User: The target is an (S)-ureidoglycine aminohydrolase cupin domain-containing protein from Microbacteriaceae: MIDSTLRTAALALQLTFDPVATEQVVDGTPQTGYAELEPLGAGEVGVWEMTAGAMSDTEVDELFIVIAGSAEVEFVDTGEKVAYGVGDIGRLHAGQRTIWRVADRIRKVYITPPAR

The starting binder is a nanobody: EVQLLESGGGLVQPGGSLRLSCAASGFPLGLQAMSWVRQAPGKGPEWVSGIRGSGSDTYYADSVQGRFTISRDNSKNTLYLQMNSLRAEDTAVYYCARLFSNGRYRDFGNVAAWSRGQGTLVTVSS

Predicted complex (target, then binder):
């Protein structure tokens, strides 16, 4: 992609998947994939997907929109569990410890601040 | 199947230049964030440079800023590192690395710990 006016079919985009690192696997054999899109100023934009399974993570500041599938995210430090499905907008804060539990798949468009 | 193959290393005098190449297969280079990481004898891995998968943003460790240039040719699915004004402390095995997919952007050095090839040795010596 070389022009910010080009349309990206985020739902159809083929992603390259990696196994979740062994120390982050909570259940099953989840995989994740991503594709970076044109940044919005300094903000990084992309498409991300996780397959069935459960993984732990430590989050960064992020805004995301679910475009396919669903997940339950447990926020470990508070015990809160939030279900996300298509059309939901989520906000993650840097340092939050999470468990993502995915029965089938979840695909999201994400926006994050630039790497420090 | 993701594969990364580094080449272009060798013996060079201080002040000299080398260009490293990394042939990528199994994924489109232009959709993934990529890095060069190096490991000197007896030391841990050190992140050297990174490039975002979209756009033209490039990043450099302070130790190489102004001397090294990361680039890519998406039509050849190949990543490059141009190294100028080389010094003895640049001696290391250099690896190209694909950023960890669930990490997205935050830990360039951690990406280099896996998804890398055998590397290419650069020796800077009189």
């Amino acid at each position: 992609m070389i022009d910010s006016t080009l349309r990206t079919a985020a739902l159809a985009l083929q992603l390259t998947f990696d196994p979740v690192a062994t120390e982050q696997v909570v259940d099953g054999t989840p995989q994740t994939g991503y594709a970076e899109l044109e940044p919005l100023g300094a903000g990084e934009v992309g498409v991300w997907e996780m397959t069935a399974g459960a993984m732990s993570d430590t989050e960064v500041d992020e805004l995301f929109i679910v475009i396919a599938g669903s997940a339950e995210v447990e926020f470990v430090d508070t015990g809160e569990k939030v279900a996300y499905g298509v059309g939901d907008i989520g906000r993650l804060h840097a340092g939050q410890r999470t468990i993502w539990r995915v029965a089938d798949r979840i695909r999201k468009v994400y926006i994050t601040p630039p790497a420090r | 199947e993701v594969q990364l193959l580094e080449s272009g290393g060798g013996l060079v005098q201080p002040g000299g230049s080398l260009r490293l190449s990394c042939a990528a297969s199994g994924f489109p280079l232009g959709l993934q964030a990529m890095s060069w990481v190096r490991q000197a004898p007896g030391k841990g891995p050190e992140w050297v440079s990174g490039i975002r998968g979209s756009g033209s943003d490039t990043y450099y460790a302070d130790s190489v800023q102004g001397r090294f240039t990361i680039s890519r040719d998406n039509s050849k699915n190949t990543l490059y590192l141009q190294m100028n004004s080389l010094r003895a402390e640049d001696t290391a095995v250099y690896y190209c690395a694909r950023l960890f997919s669930n990490g997205r952007y935050r830990d360039f050095g951690n990406v280099a710990a896996w998804s890398r090839g055998q590397g290419t040795l650069v020796t800077v010596s009189s």

How does it sit on the target?

Advisor: All structures and binding effects discussed here are inferred by computation, not observed in experiments. Numbering runs sequentially along each chain, with no antibody scheme.

The binder's CDR1 loop lies along the target strand from Tyr34 to Glu36, making backbone hydrogen bonds. In CDR2, Arg52 forms a salt bridge with target Glu44. CDR3 spreads from target Asp18, which pairs with binder Arg98, across target Thr32 to Val60.

User: Tell me whether the binder mutation Leu99Lys leaves binding better or worse.

Advisor: Worse, by prediction. In CDR3, Leu99 only grazes target Tyr34, whereas lysine rests against it and adds a backbone hydrogen bond. These contacts don't explain the loss. The starting design remains the parent, the one the next round builds on.

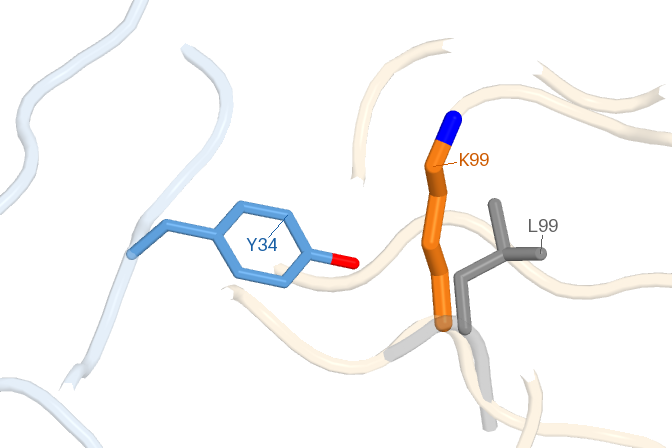
Leu99Lys beside target Tyr34, with the old side chain gray, the new one orange and target residues blue. Throughout, dashed lines are the polar contacts of just the one model drawn; the text follows the consensus of the predictions, so the two can differ.

User: Does Arg52Lys + Tyr59Arg + Ser101Leu + Asn102Thr strengthen binding?

Advisor: No, predicted binding gets weaker, so the parent stays. Lys52 keeps the salt bridge to target Glu44, and binder position 59 remains peripheral. However, Leu101 loses serine's hydrogen bonds to target Thr32, Thr102 loses the bond to target Gln24, and binder Arg104 parts from target Glu62. Losing these polar contacts may be the cost, though no mutation is isolated.

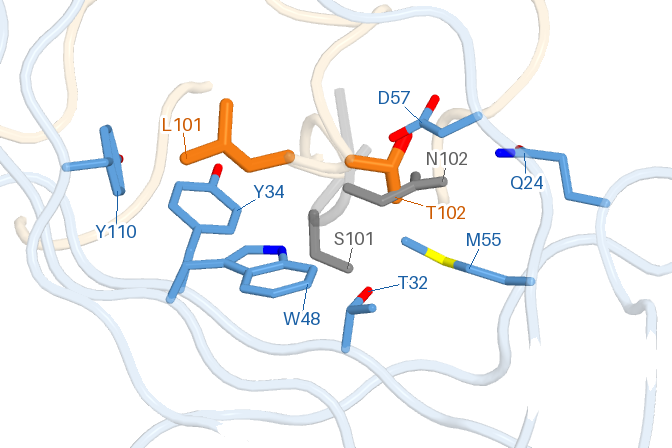
Ser101Leu + Asn102Thr near target Gln24, Thr32, Tyr34 and Trp48.

User: Tell me plainly whether Gly53Ser + Ser54Trp + Asn102Met + Arg104Leu helps or harms binding.

Advisor: Neither, really, in the prediction, and the parent is unchanged. In CDR2, Ser53 adds hydrogen bonds to target Glu36, and Trp54 covers target Glu36, Glu38 and Pro39. In CDR3, Met102 trades the bond to target Gln24 for packing around target Met55, while Leu104 trades salt bridges for contact with target Tyr110. Gains and losses may cancel.

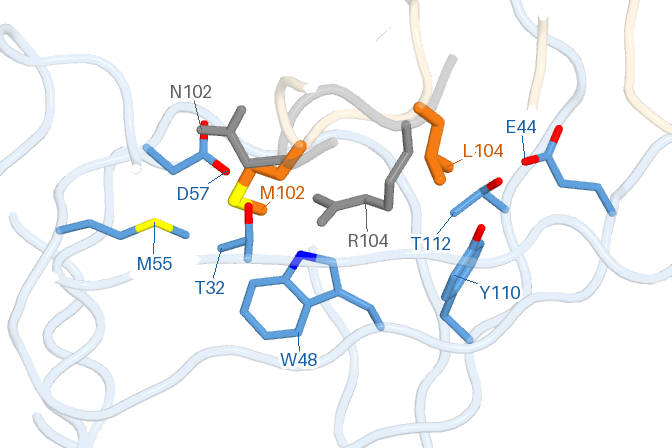
Asn102Met + Arg104Leu near target Thr32, Met55, Asp57 and Tyr110.

User: Judge the Leu31Gln + Asp57Asn + Ser101Gly + Gly103Pro variant: does binding drop?

Advisor: No, it is predicted to climb, and this becomes the parent. Gln31 keeps leucine's contacts. Binder positions 57 and 103 previously have no stable partner; now Asn57 hydrogen-bonds to target Glu44, and Pro103 nestles against target Tyr34, Trp48 and Tyr110. Where Ser101 bonds to target Thr32, the Gly101 backbone also reaches target Asp18 and Trp48.

Plausibly, glycine lets the loop come closer, proline suits the aromatic rings, and asparagine removes a negative charge near an acid. Their shares of the gain can't be separated.

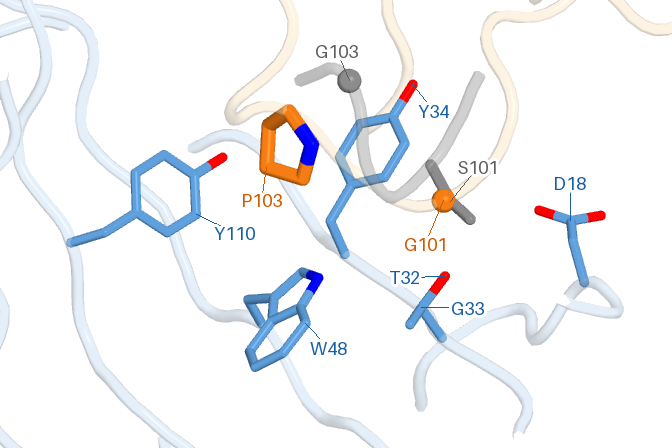
Ser101Gly + Gly103Pro among target Asp18, Thr32, Tyr34, Trp48 and Tyr110.

User: Tell me whether Gln32Asn + Gly53Met + Arg98His binds better or worse than this parent.

Advisor: Worse, as modelled, so it is set aside. Asn32 preserves the contacts with target Tyr34, and Met53 adds packing along target Glu36 to Glu38. But the shorter, mostly neutral His98 loses the salt bridge to target Asp18, and binder Gly101 loses its bonds to target Asp18 and Trp48. A loosened CDR3 is one possible cause.

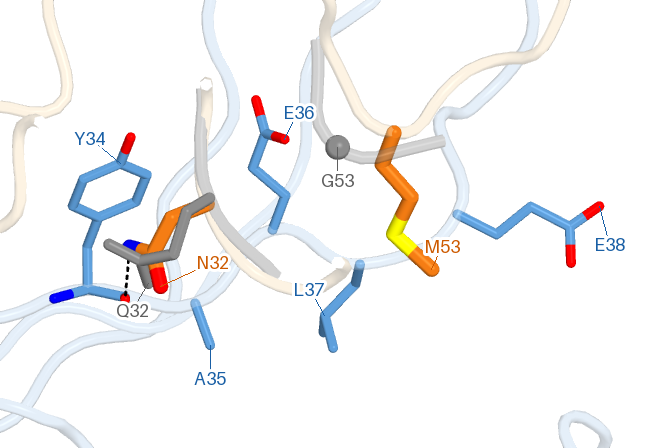
Gly53Met + Gln32Asn along target Tyr34 to Glu38.

User: Does Ser54Asn strengthen binding?

Advisor: No, computed binding stays about the same, and the parent keeps serine. Ser54 just brushes target Pro39, while asparagine leans on target Leu37 and hydrogen-bonds to its backbone. That bond may merely replace one with water.

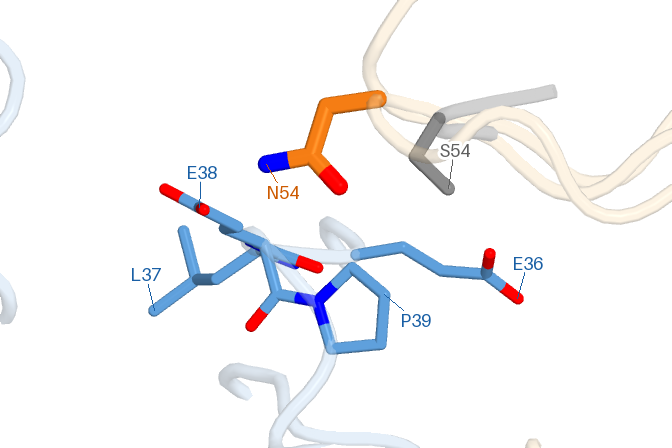
Ser54Asn beside target Glu36, Leu37, Glu38 and Pro39.

User: Tell me plainly whether Gln31Asn + Arg52His + Tyr59Phe + Gly101Ile helps or harms.

Advisor: It harms predicted binding severely and is not kept. The variant can't be placed reliably, so its contacts are unknown. In the parent, Gln31 lies on target Ala35, Tyr59 on target Ala115, Arg52 pairs with target Glu36 and Glu44, and Gly101 bonds through its backbone. Histidine could forfeit the charge pairing, and isoleucine could crowd the loop.

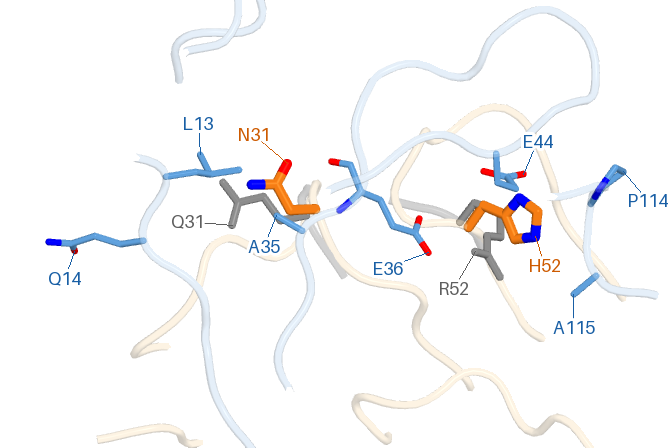
Arg52His + Gln31Asn, laid onto the earlier design's pose, near target Ala35, Glu36 and Glu44.

User: Judge Arg52Ser + Leu99Lys + Arg104Asp + Tyr105Phe: does binding drop?

Advisor: Yes, it is expected to drop, so the parent stands. Ser52 offers target Glu44 a hydrogen bond in place of arginine's salt bridges. Lys99 keeps the backbone bond to target Tyr34. Asp104 gives up a salt bridge with target Asp57 and touches target Val60, while Phe105 lacks the hydroxyl of Tyr105 and loses its bond to target Gln24. New contacts from binder Ser56 and Asn57 apparently don't compensate.

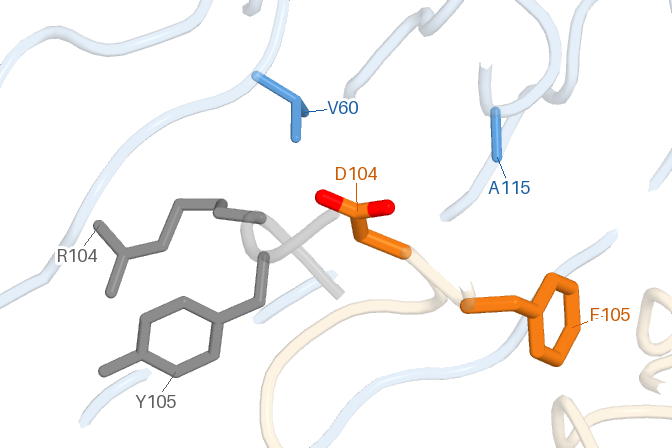
Arg104Asp + Tyr105Phe near target Val60 and Ala115, with the old binder laid onto the new pose.

User: Tell me whether Arg52Leu alone leaves binding better or worse.

Advisor: Far worse, by prediction, so arginine stays. Leucine still touches target Glu36 and Glu44 but can't form salt bridges, and binder Leu99 loses its backbone bond to target Tyr34. The likely problem is a greasy side chain covering acidic groups without balancing their charge.

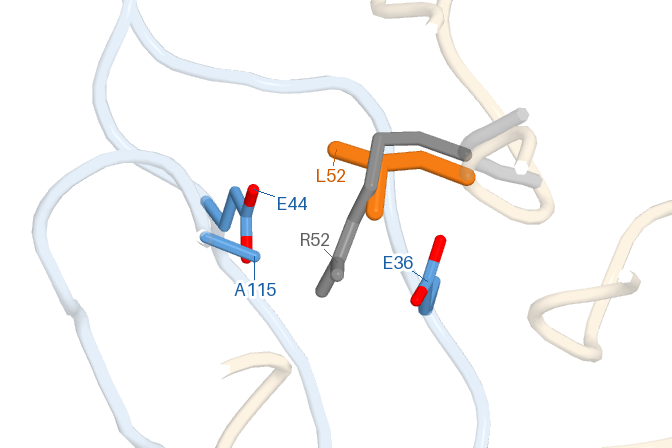
Arg52Leu beside target Glu36, Glu44 and Ala115.

User: Does Leu99Lys + Phe100Leu + Arg104Asn strengthen binding?

Advisor: Yes, it strengthens modelled binding and becomes the parent. Lys99 retains the backbone bond to target Tyr34, Leu100 sits on target Asp18 as phenylalanine does, and Asn104 exchanges the salt bridge with target Asp57 for contact with target Val60. The binder shifts, bringing Asn102 onto target Trp48 and Tyr110 while Gly101 loses its hydrogen bonds. Leu99Lys alone is unfavorable in the starting design, so either context matters or its companions outweigh it.

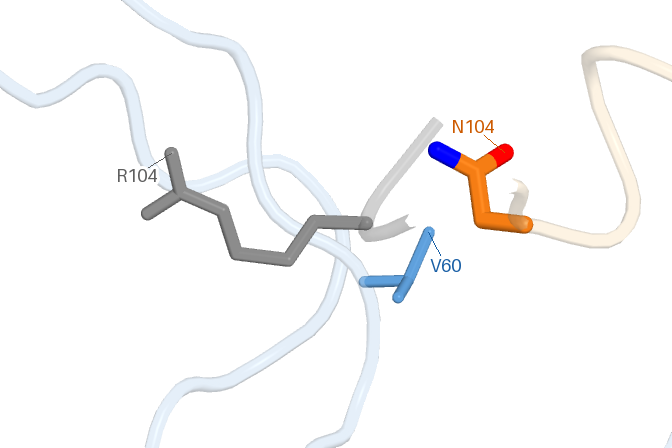
Arg104Asn beside target Val60, with the old binder laid onto the new pose.

User: Tell me plainly whether Asn102Gly helps or harms.

Advisor: It harms predicted binding and is dropped. Asn102 fits against target Tyr34, Trp48 and Tyr110, a surface glycine hardly reaches. Farther away, binder Arg52 and Asn57 lose their polar links to target Glu44, so the cost may extend beyond the missing side chain.

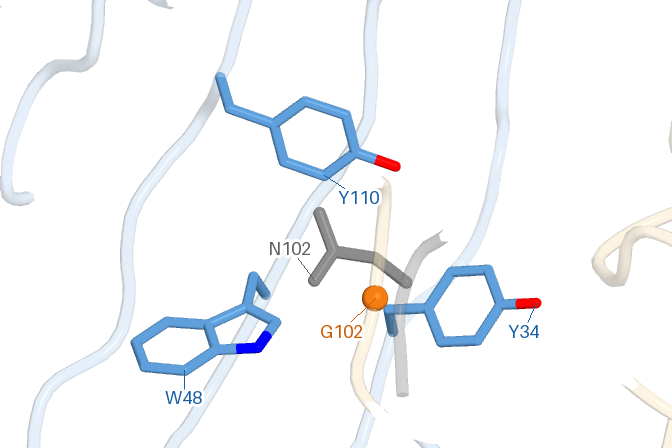
Asn102Gly facing target Tyr34, Trp48 and Tyr110.

User: Judge the Leu100Phe variant: does binding drop?

Advisor: Yes, computed binding drops, and leucine stays. Either residue contacts target Asp18, but with phenylalanine, binder Asn102 leaves target Trp48 and Tyr110 as its neighbors regain contacts there. This reversal isolates a preference for leucine in this parent, perhaps because the smaller side chain lets CDR3 settle better.

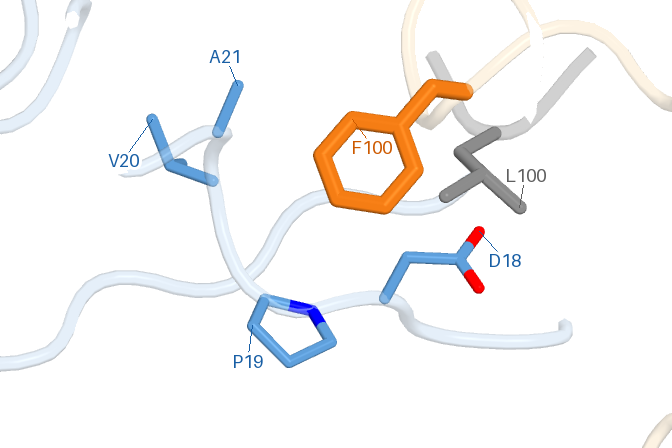
Leu100Phe beside target Asp18, Pro19, Val20 and Ala21.

User: Tell me whether Gln31His leaves binding better or worse than the parent.

Advisor: Neither; predicted binding looks about equal, and glutamine is retained. Both rest on target Ala35 and pair backbone to backbone with target Glu36, as the original leucine does. Reliance on the backbone probably explains the tolerance.

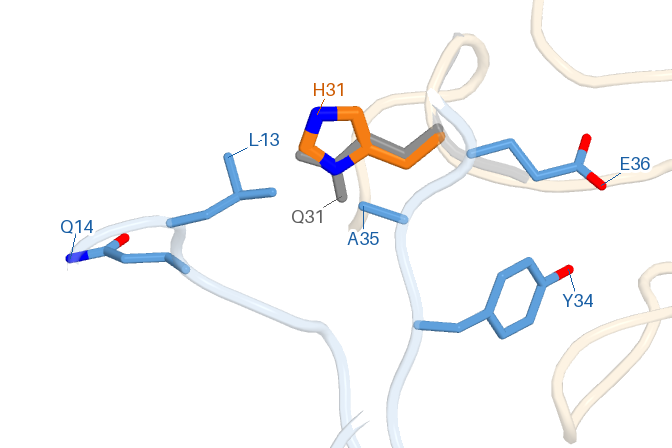
Gln31His near target Leu13, Gln14, Ala35 and Glu36.

User: Does Ala33Gly + Gly101Lys + Tyr105Leu strengthen binding?

Advisor: No, modelled binding gets much weaker, so the parent holds. Gly33 adds a backbone bond to target Glu36, and Lys101 gains a salt bridge with target Asp57. Yet the binder moves, Leu105 largely loses tyrosine's packing on target Val60 and Ala115, and binder Asn57 releases target Glu44. The new contacts seem to come at the expense of overall fit.

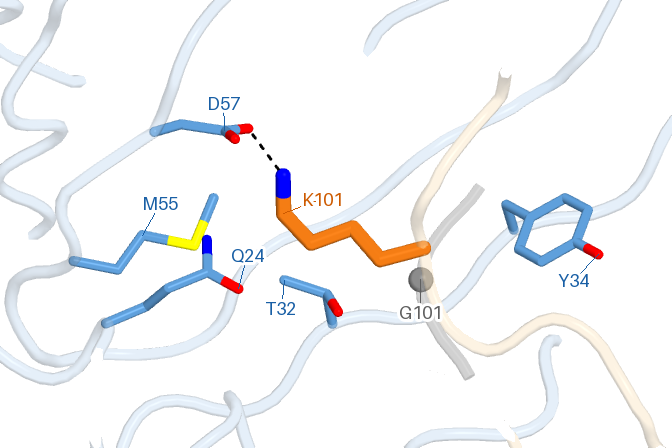
Gly101Lys near target Gln24, Thr32, Tyr34 and Asp57.

User: Tell me plainly whether Gly26Thr helps or harms.

Advisor: It helps, according to the prediction, and is carried forward. In CDR1, Gly26 skims target Thr16, while threonine has no lasting target contact. Elsewhere, binder Gly101 regains bonds to target Asp18 and Thr32, Arg52 presses on target Glu36 but loses its salt bridge to target Glu44, and Asn102 leaves target Trp48 and Tyr110. The benefit may be indirect, through loop shape; the contacts don't settle it.

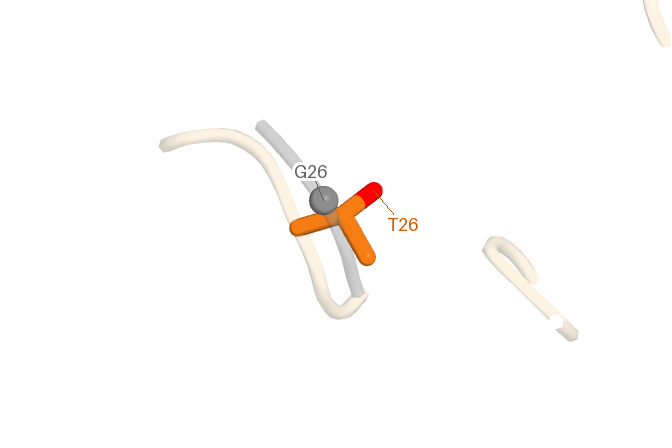
Gly26Thr, with no target residue close enough to be drawn.

User: Which design comes out best overall?

Advisor: The Gly26Thr variant, predicted to bind far better than the start: EVQLLESGGGLVQPGGSLRLSCAASTFPLGQQAMSWVRQAPGKGPEWVSGIRGSGSNTYYADSVQGRFTISRDNSKNTLYLQMNSLRAEDTAVYYCARKLGNPNYRDFGNVAAWSRGQGTLVTVSS

It carries Gly26Thr + Leu31Gln + Asp57Asn + Leu99Lys + Phe100Leu + Ser101Gly + Gly103Pro + Arg104Asn.

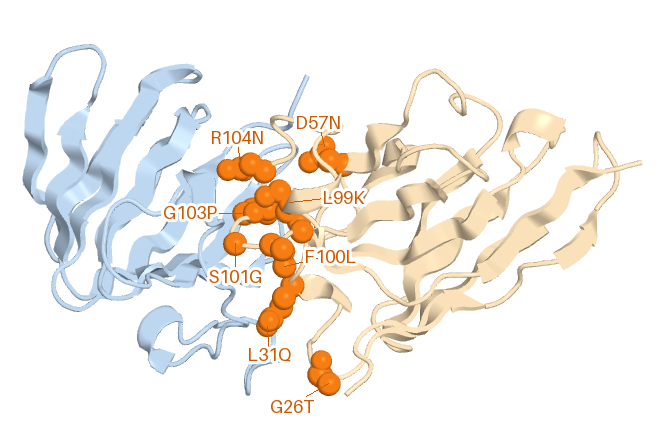
The whole final complex, with the target pale blue, the binder pale orange and side chains that differ from the start as orange spheres.

User: What does this target want from a binder?

Advisor: The predictions favor backbone hydrogen bonds from binder positions 31, 33, 53 and 99 to target Tyr34 and Glu36, supported by partners for the target's acids. Binder Arg52, beside target Glu36 and Glu44, has the clearest evidence; Arg98 pairs with target Asp18, and neutral Asn57 bonds to target Glu44.

In CDR3, they favor leucine over phenylalanine at 100 and asparagine over glycine at 102. Gly101 lying close to the surface and Pro103 against the target's aromatic rings also feature, though they arrive together with other mutations. Just outside the interface, threonine is preferred to glycine at 26, while binder positions 31 and 54 tolerate some variation.

The predictions argue against replacing Arg52, especially with leucine, and, less certainly, against bulk at 101 or losing Arg98 or Tyr105. An added contact alone is no assurance of better predicted binding.